User: The target is a DUF5615 domain-containing protein from Bacteria, and the starting design is a 64-residue minibinder. How does that design sit on the target?
Target sequence: MKVYLDDDMDSNVLIGLLEKAGHKVVSPRAAGTRGQTDENHLRYAAEQGFVLLTANAVDFIELHQQWMSRRETHHGILIVYRENNPVQDMTLQEIAQAITRVERSGLGLENSYQNLNFWRGGGQA
Starting design: SEIIELAAEYNQREMDKFAKLYKKEKKKISKSGGSKKELKKLKAFFQKLIFRYFKKFQKFLKKQ

Here is the predicted structure of the unmutated complex.
Amino acid sequence: MKVYLDDDMDSNVLIGLLEKAGHKVVSPRAAGTRGQTDENHLRYAAEQGFVLLTANAVDFIELHQQWMSRRETHHGILIVYRENNPVQDMTLQEIAQAITRVERSGLGLENSYQNLNFWRGGGQA
Amino acid sequence: SEIIELAAEYNQREMDKFAKLYKKEKKKISKSGGSKKELKKLKAFFQKLIFRYFKKFQKFLKKQ
């Protein structure tokens, strides 16, 4: 899968795990988009053919709705939900594994957003 | 699987409802001269609500 990381997901450890799993990954640091708006991140991902990964659920769901109403398109948004609780939150390895499961599932991601936590390991659907 | 895809579509529709409510509350704060701090608190509150909804929805799916 081609994955573009939002600023909040820009981690060298996550990039390494995703690349090890066979994904193509671009970070805002590599793209020169660091610190730009949420819309600029989504636009970069859409123009370059990437699925966007973010933990900023509400802002990207709102942005997605704005894009659909304007008939703008993107290749998908994967959302990681967090409570700032290391027992409950997905680890970076779990995030990378969940992305691989989404890819293997054949689920179409175009013009949609998905809760990546559905794909967490340990027998979840 | 079709069950996973249907569950994802249903969850997306519910998240759309949360996003609409968030947008409405954000407008109220901005119109009343709201601070960055108030907007940050609103965002955190809605992200927590979405997370709690998601946990309940996962428990429901496990029963199927």

Reply: Its placement is uncertain: the model settles on no single pose it trusts, so no starting contact can be relied on. Everything discussed here, structures and binding outcomes alike, is computed by a model rather than measured in a laboratory. Each variant is compared with the running best, which at this point is the starting design.

User: Take M15T, on the binder's first helix. Good or bad for predicted binding?

Reply: Good, by prediction: the variant ranks plainly better, so Thr15 is carried forward. Met15 has no trusted contacts to compare, because the earlier pose is unsettled. Thr15 rests against the target's Tyr113, on a strand. One inference is that a smaller, partly polar side chain suits the space beside this tyrosine better than a long, greasy one.

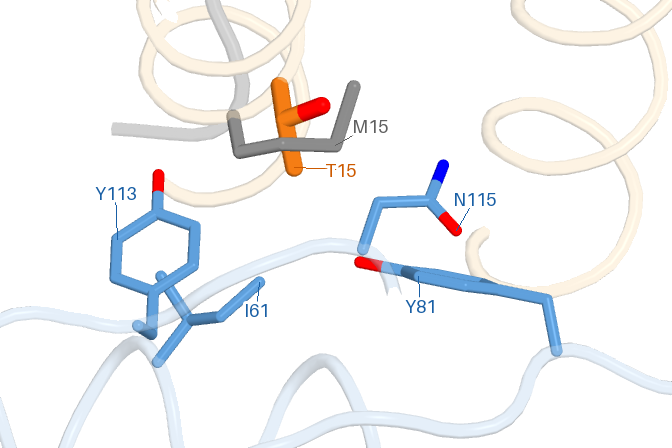
M15T, with the old side chain in gray, the new one in orange and the target's Ile61, Tyr81, Tyr113 and Asn115 in blue. The close-ups each come from a single predicted structure, whose polar contacts are dashed; a bond that most other predictions lack is treated as absent in the text.

User: Next is Q12F, also on helix 1. Does the variant retain, exceed or fall short of the predicted binding of the running best?

Reply: It is predicted to fall short, by a plain margin, so Gln12 stays. In the running best, Gln12 lies against the target's Tyr113, and its backbone hydrogen-bonds to that residue. With Phe12 the model no longer commits to a pose, so no replacement contacts can be read. The likely problem is swapping a polar side chain for a bulky, nonpolar ring at this spot.

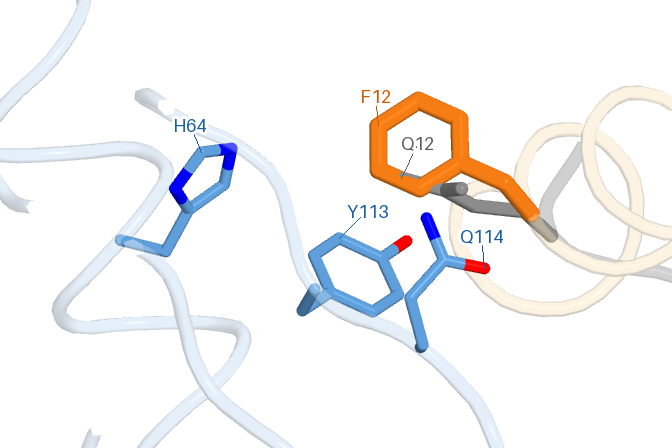
Q12F, drawn with the target's His64, Tyr113 and Gln114.

User: On helix 2, what is the predicted binding consequence of the F51V variant?

Reply: Reduced binding is predicted, again by a plain margin, and Phe51 is kept. Phe51 covers a stretch of target loop, touching Tyr81, Arg82, Glu83 and Gln88. The valine variant has no pose the model trusts. Valine is still hydrophobic, so the inference here is about size: it is too small to cover what the phenylalanine ring covers.

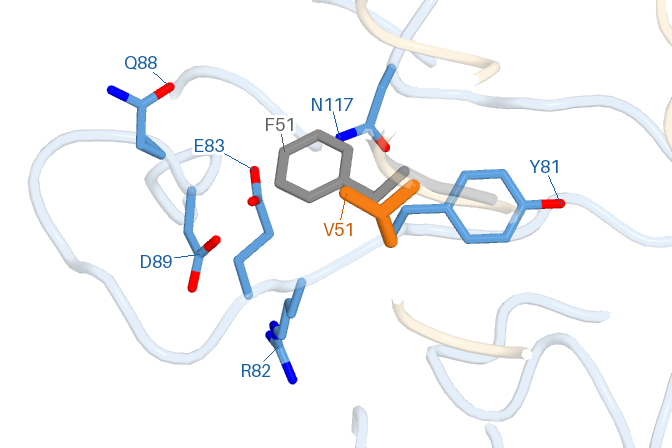
F51V, drawn with the target's Tyr81, Arg82, Glu83, Gln88, Asp89 and Asn117.

User: Now a pair, D16V/K43E, with one edit on each helix. Which better describes the variant by prediction: a stronger binder than the running best, or a weaker one?

Reply: A much weaker one, by prediction, so neither edit is carried forward. Asp16 hydrogen-bonds to the target's Tyr113 and lies against it. Lys43 hydrogen-bonds to the target's Asn56, touches Val58 and forms a salt bridge with Asp59. The variant's pose is not trusted. Valine cannot replace the aspartate's hydrogen bond, and glutamate would put a negative charge near the negative Asp59. Either could plausibly hurt, and the pair doesn't show which matters more.

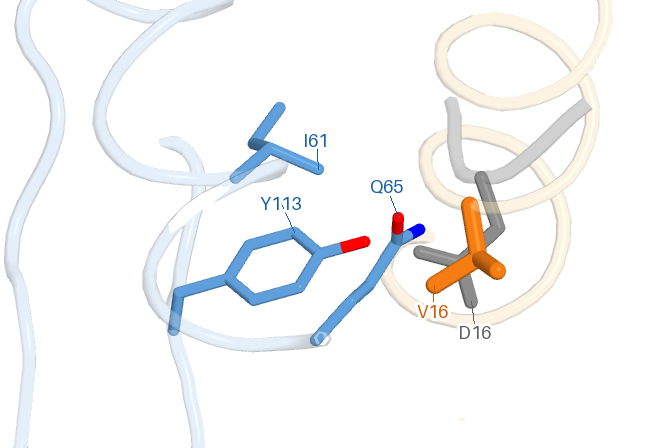
D16V, drawn with the target's Ile61, Gln65 and Tyr113.

User: I4F, near the start of helix 1: good or bad for predicted binding?

Reply: Neither; the predicted binding is about the same, and the running best keeps Ile4. That isoleucine sits against the target's Phe118, Trp119, Gly123 and Gln124. Phe4 holds on to the first three and loses Gln124. Since both side chains are hydrophobic and cover nearly the same patch, a level result is reasonable.

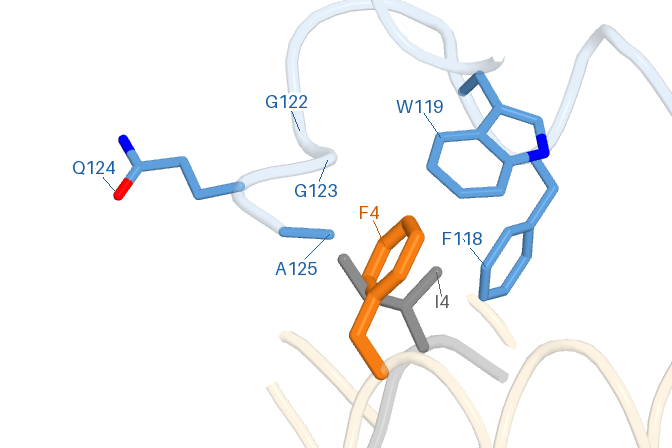
I4F, drawn with the target's Phe118, Trp119, Gly122, Gly123, Gln124 and Ala125.

User: Consider A7K/Q12N, both on helix 1. Does this variant retain, exceed or fall short of the predicted binding of the running best?

Reply: It roughly retains it, by prediction, and the running best is unchanged. Lys7 still touches the target's Phe118, as Ala7 does. Asn12 keeps the backbone hydrogen bond to the target's Tyr113 and the packing there, and its side chain adds a hydrogen bond to Tyr113's backbone. Small gains and losses elsewhere include a lost hydrogen bond from the binder's Asn11 to the target's Asn115. Asparagine is polar like glutamine, which may be why position 12 tolerates it, though the two edits are not separated.

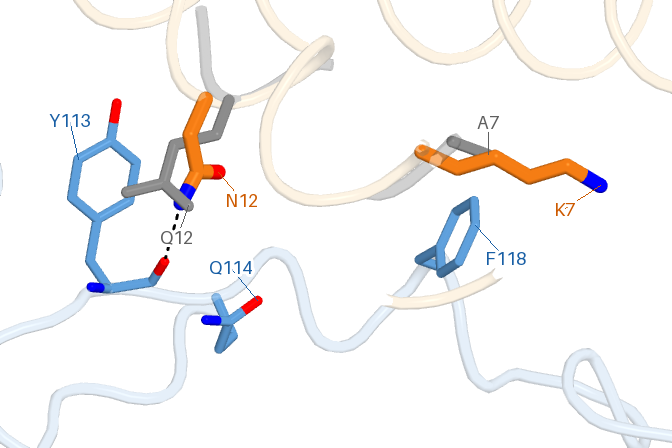
A7K and Q12N, drawn with the target's Tyr113, Gln114 and Phe118.

User: What is the predicted binding consequence of K43D/R52Y, two edits on helix 2?

Reply: Greatly reduced binding is predicted, and both original residues stay. Lys43 has its hydrogen bond to the target's Asn56, its contact with Val58 and its salt bridge with Asp59. Arg52 forms another salt bridge, with the target's Glu83. No trusted pose remains for the variant. Both edits remove a positive charge that faces a negative target residue, which probably explains the loss, but the share due to each is unknown.

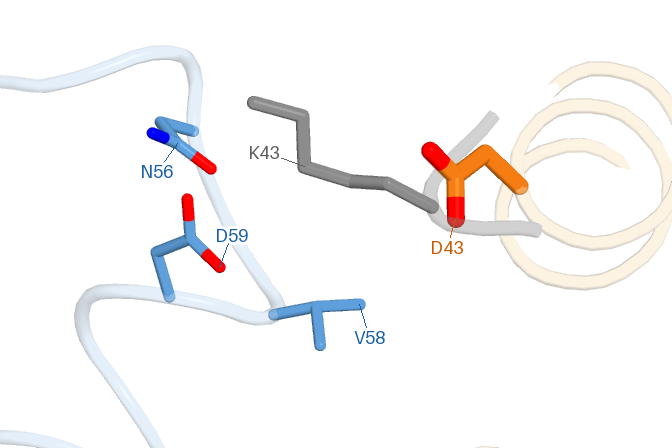
K43D, drawn with the target's Asn56, Val58 and Asp59.

User: And K43Y/I50M, again on helix 2: by prediction, a stronger binder than the running best, or a weaker one?

Reply: A much weaker one, by prediction, so the running best stands. Tyr43 lacks the positive charge that Lys43 offers the target's Asp59. Ile50 touches the target's Tyr81, and methionine there is still hydrophobic. The model trusts no pose for the variant. Losing the charge at position 43 is the more obvious suspect, but that is an inference, because the edits come together.

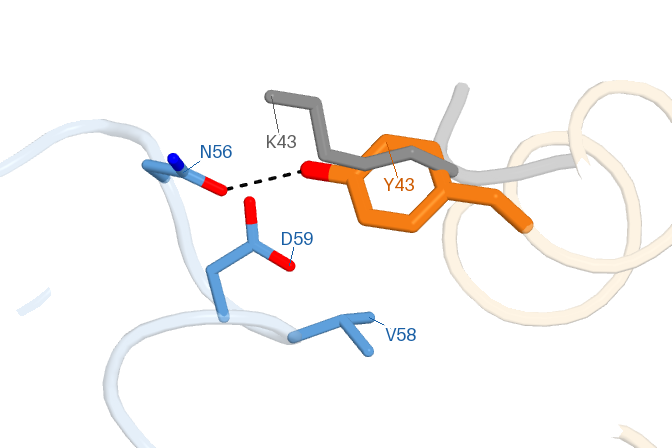
K43Y, drawn with the target's Asn56, Val58 and Asp59.

User: Q47K, one turn further along helix 2: good or bad for predicted binding?

Reply: Bad, by prediction, and plainly so; Gln47 is kept. Its side chain hydrogen-bonds to the backbone of the target's Ala57 and Val58, at the start of a target helix, and lies against both residues. The lysine variant has no trusted pose. Lysine can also hydrogen-bond, so lost polarity is not the explanation; its longer, charged side chain may simply be a poor stand-in for glutamine here.

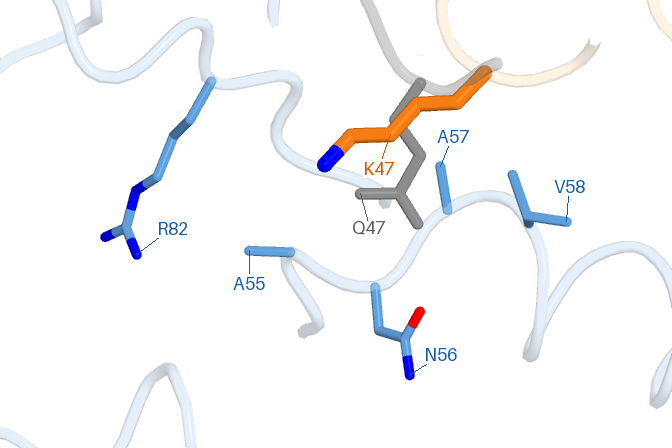
Q47K, drawn with the target's Ala55, Asn56, Ala57, Val58 and Arg82.

User: At the same position, does the Q47F variant retain, exceed or fall short of the predicted binding of the running best?

Reply: It is predicted to fall short, by a plain margin, and Gln47 stays again. The contacts at stake are the same: side-chain hydrogen bonds to the backbone of the target's Ala57 and Val58, plus packing on both. Once more the pose is not trusted. Phenylalanine's side chain cannot make those hydrogen bonds, which is the likeliest reason for the drop.

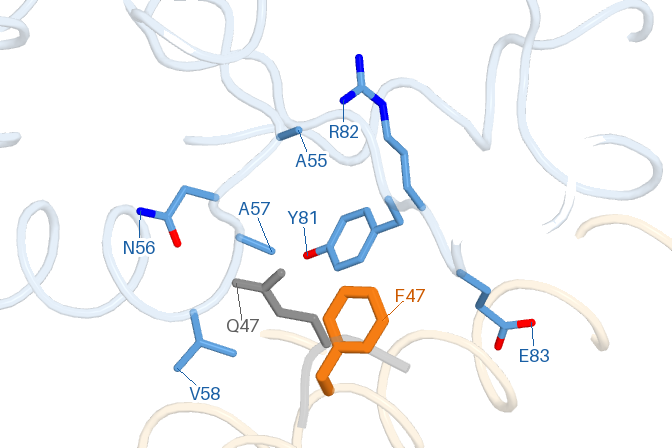
Q47F, drawn with the target's Ala55, Asn56, Ala57, Val58, Tyr81, Arg82 and Glu83.

User: Back on helix 1, what is the predicted binding consequence of Q12W?

Reply: Greatly reduced binding is predicted, so Gln12 remains. It stands to lose its packing against the target's Tyr113 and the backbone hydrogen bond beside it, since the model finds no trusted pose with Trp12. As with Phe12, a large aromatic side chain replaces a polar one, and its bulk is a plausible cause.

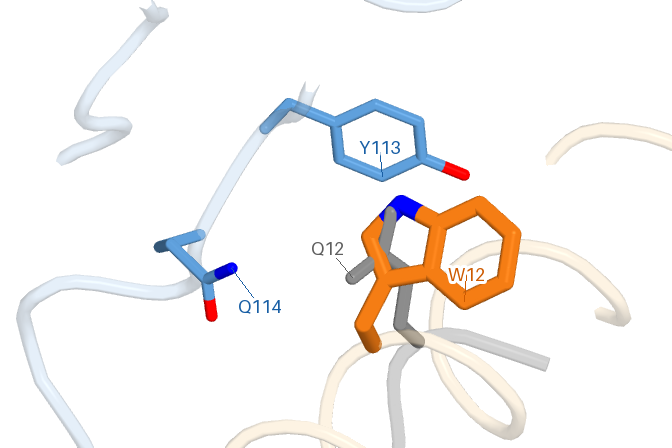
Q12W, drawn with the target's Tyr113 and Gln114.

User: I4R/K43R puts an arginine on each helix. By prediction, is the variant a stronger binder than the running best, or a weaker one?

Reply: A weaker one, by prediction, by a plain margin, and neither edit is kept. Ile4 sits in the hydrophobic neighbourhood of the target's Phe118 and Trp119, where a charged arginine seems out of place. Arg43 keeps the positive charge that faces the target's Asp59, so charge alone gives no reason to blame it. Still, the pose is not trusted, and the pair cannot settle which edit does the harm.

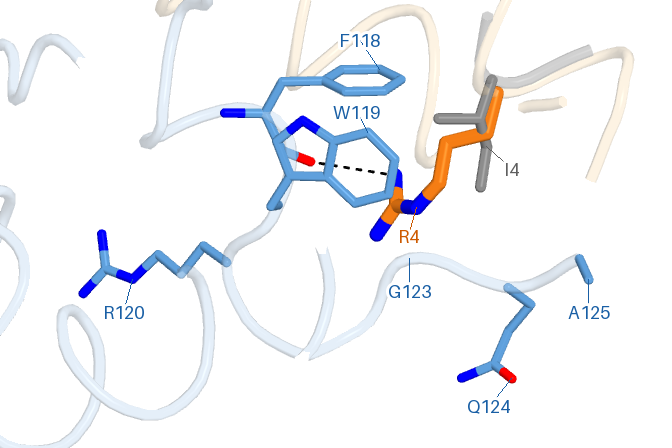
I4R, drawn with the target's Phe118, Trp119, Arg120, Gly123, Gln124 and Ala125.

User: I4F/Q58M joins an edit near the start of helix 1 to one near the end of helix 2. Good or bad for predicted binding?

Reply: Good, by prediction, and by a large margin; Phe4 and Met58 both join Thr15 in the running best. Phe4 rests on the target's Phe118 and Trp119. Gln58 makes only marginal contact with Phe118, whereas Met58 packs firmly against it, although Ala7 loses its own touch there. I4F alone left predicted binding about level on this same background, so the gain probably depends on Met58, by itself or together with Phe4. A hydrophobic side chain suits Phe118 better than a polar one.

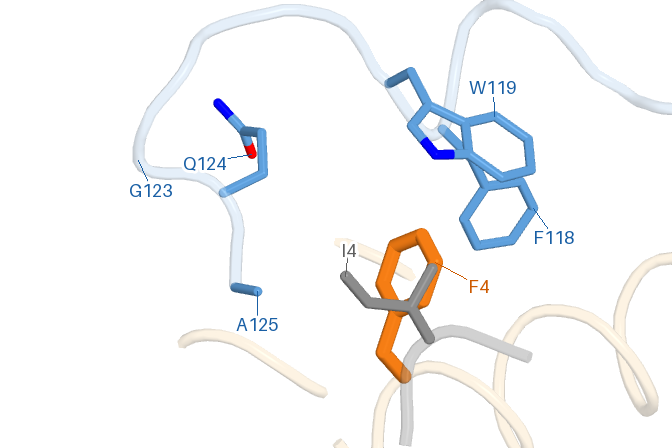
I4F, drawn with the target's Phe118, Trp119, Gly123, Gln124 and Ala125.

User: With those edits in place, take F54Y on helix 2. Does the variant retain, exceed or fall short of the predicted binding of the running best?

Reply: It is predicted to fall far short, so Phe54 is kept. The contacts don't explain this. Tyr54 still packs on the target's Asn117 and Phe118, and its side chain adds a hydrogen bond to Asn117's backbone. The binder's Ala7 and Ala8 also gain contact with Phe118. More contacts do not guarantee a better prediction.

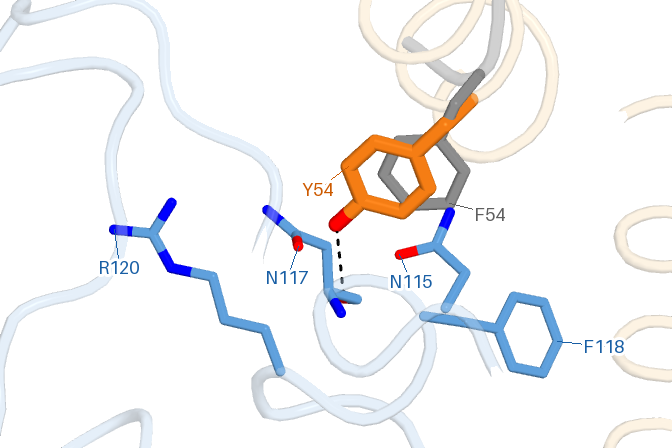
F54Y, drawn with the target's Asn115, Asn117, Phe118 and Arg120.

User: What is the predicted binding consequence of F57L, a little further along helix 2?

Reply: Enhanced binding is predicted, by a plain margin, and Leu57 is carried forward. Phe57 has no steady contact with the target, and Leu57 only grazes the target's Phe118. That is too little to account for the gain. Leucine is smaller and still hydrophobic, which may suit the edge of the interface, but this is a tentative reading.

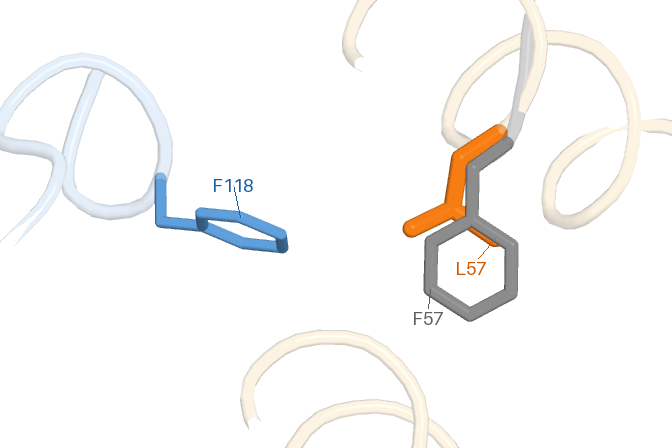
F57L, drawn with the target's Phe118.

User: Q12I returns to helix 1. By prediction, is it a stronger binder than the running best, or a weaker one?

Reply: A much weaker one, by prediction, and Gln12 stays. In the current running best, the Gln12 side chain hydrogen-bonds to the target's Tyr113, including its backbone. Ile12 still packs on Tyr113 and has a backbone hydrogen bond to it, but its side chain can form none. That loss is the likeliest reason. Asn11's hydrogen bond to the target's Asn115 also goes, as does one from Gln47 to Ala57's backbone.

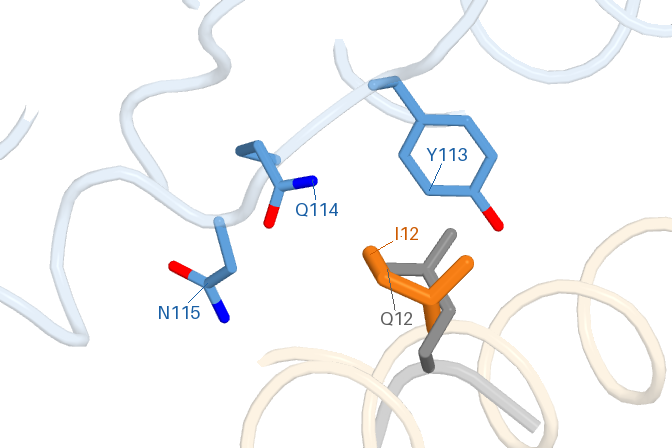
Q12I, drawn with the target's Tyr113, Gln114 and Asn115.

User: Which design is the overall best, and how does it sit?

Reply: It is the starting design with I4F/M15T/F57L/Q58M, predicted to bind far better than the start. Its pose is now one the model trusts, with both helices on the target.
Final design: SEIFELAAEYNQRETDKFAKLYKKEKKKISKSGGSKKELKKLKAFFQKLIFRYFKKLMKFLKKQ

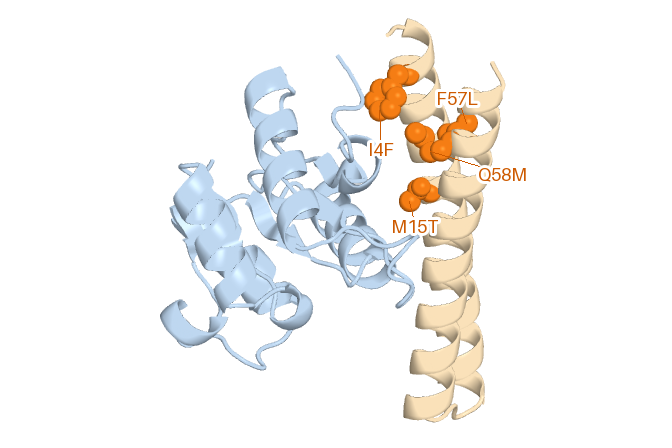
The whole final complex, with the target in pale blue, the binder in pale orange and the side chains that differ from the start as orange spheres.

User: What does this target want from a binder?

Reply: The predictions favor a hydrophobic cluster around the target's Phe118, built from the binder's Phe4, Ala8, Phe54 and Met58. Position 4 accepts isoleucine or phenylalanine about equally when changed alone; arginine is doubtful, having been tried only alongside K43R. Position 54 favors phenylalanine over tyrosine, for reasons the contacts leave open.

Beside the target's Tyr113, they favor Thr15 and a polar, hydrogen-bonding side chain at position 12. Glutamine serves well and asparagine looks tolerable, while phenylalanine, tryptophan and isoleucine all do worse. Asp16 also bonds to Tyr113, though its importance was never tested alone.

On helix 2, Gln47 is best left alone, since both lysine and phenylalanine lower the prediction. Lys43 matches the target's Asp59, and every variant that changes it is predicted to be weaker, but always with a second edit present. Phe51 should stay large enough to cover the loop around Tyr81 and Arg82.

Charge should be matched too: the binder's Lys26 pairs with the target's Glu62, and Lys55 with Glu83. What to avoid, on these predictions, is bulk or lost polarity at position 12, a replaced glutamine at 47 and a shrunken side chain at 51.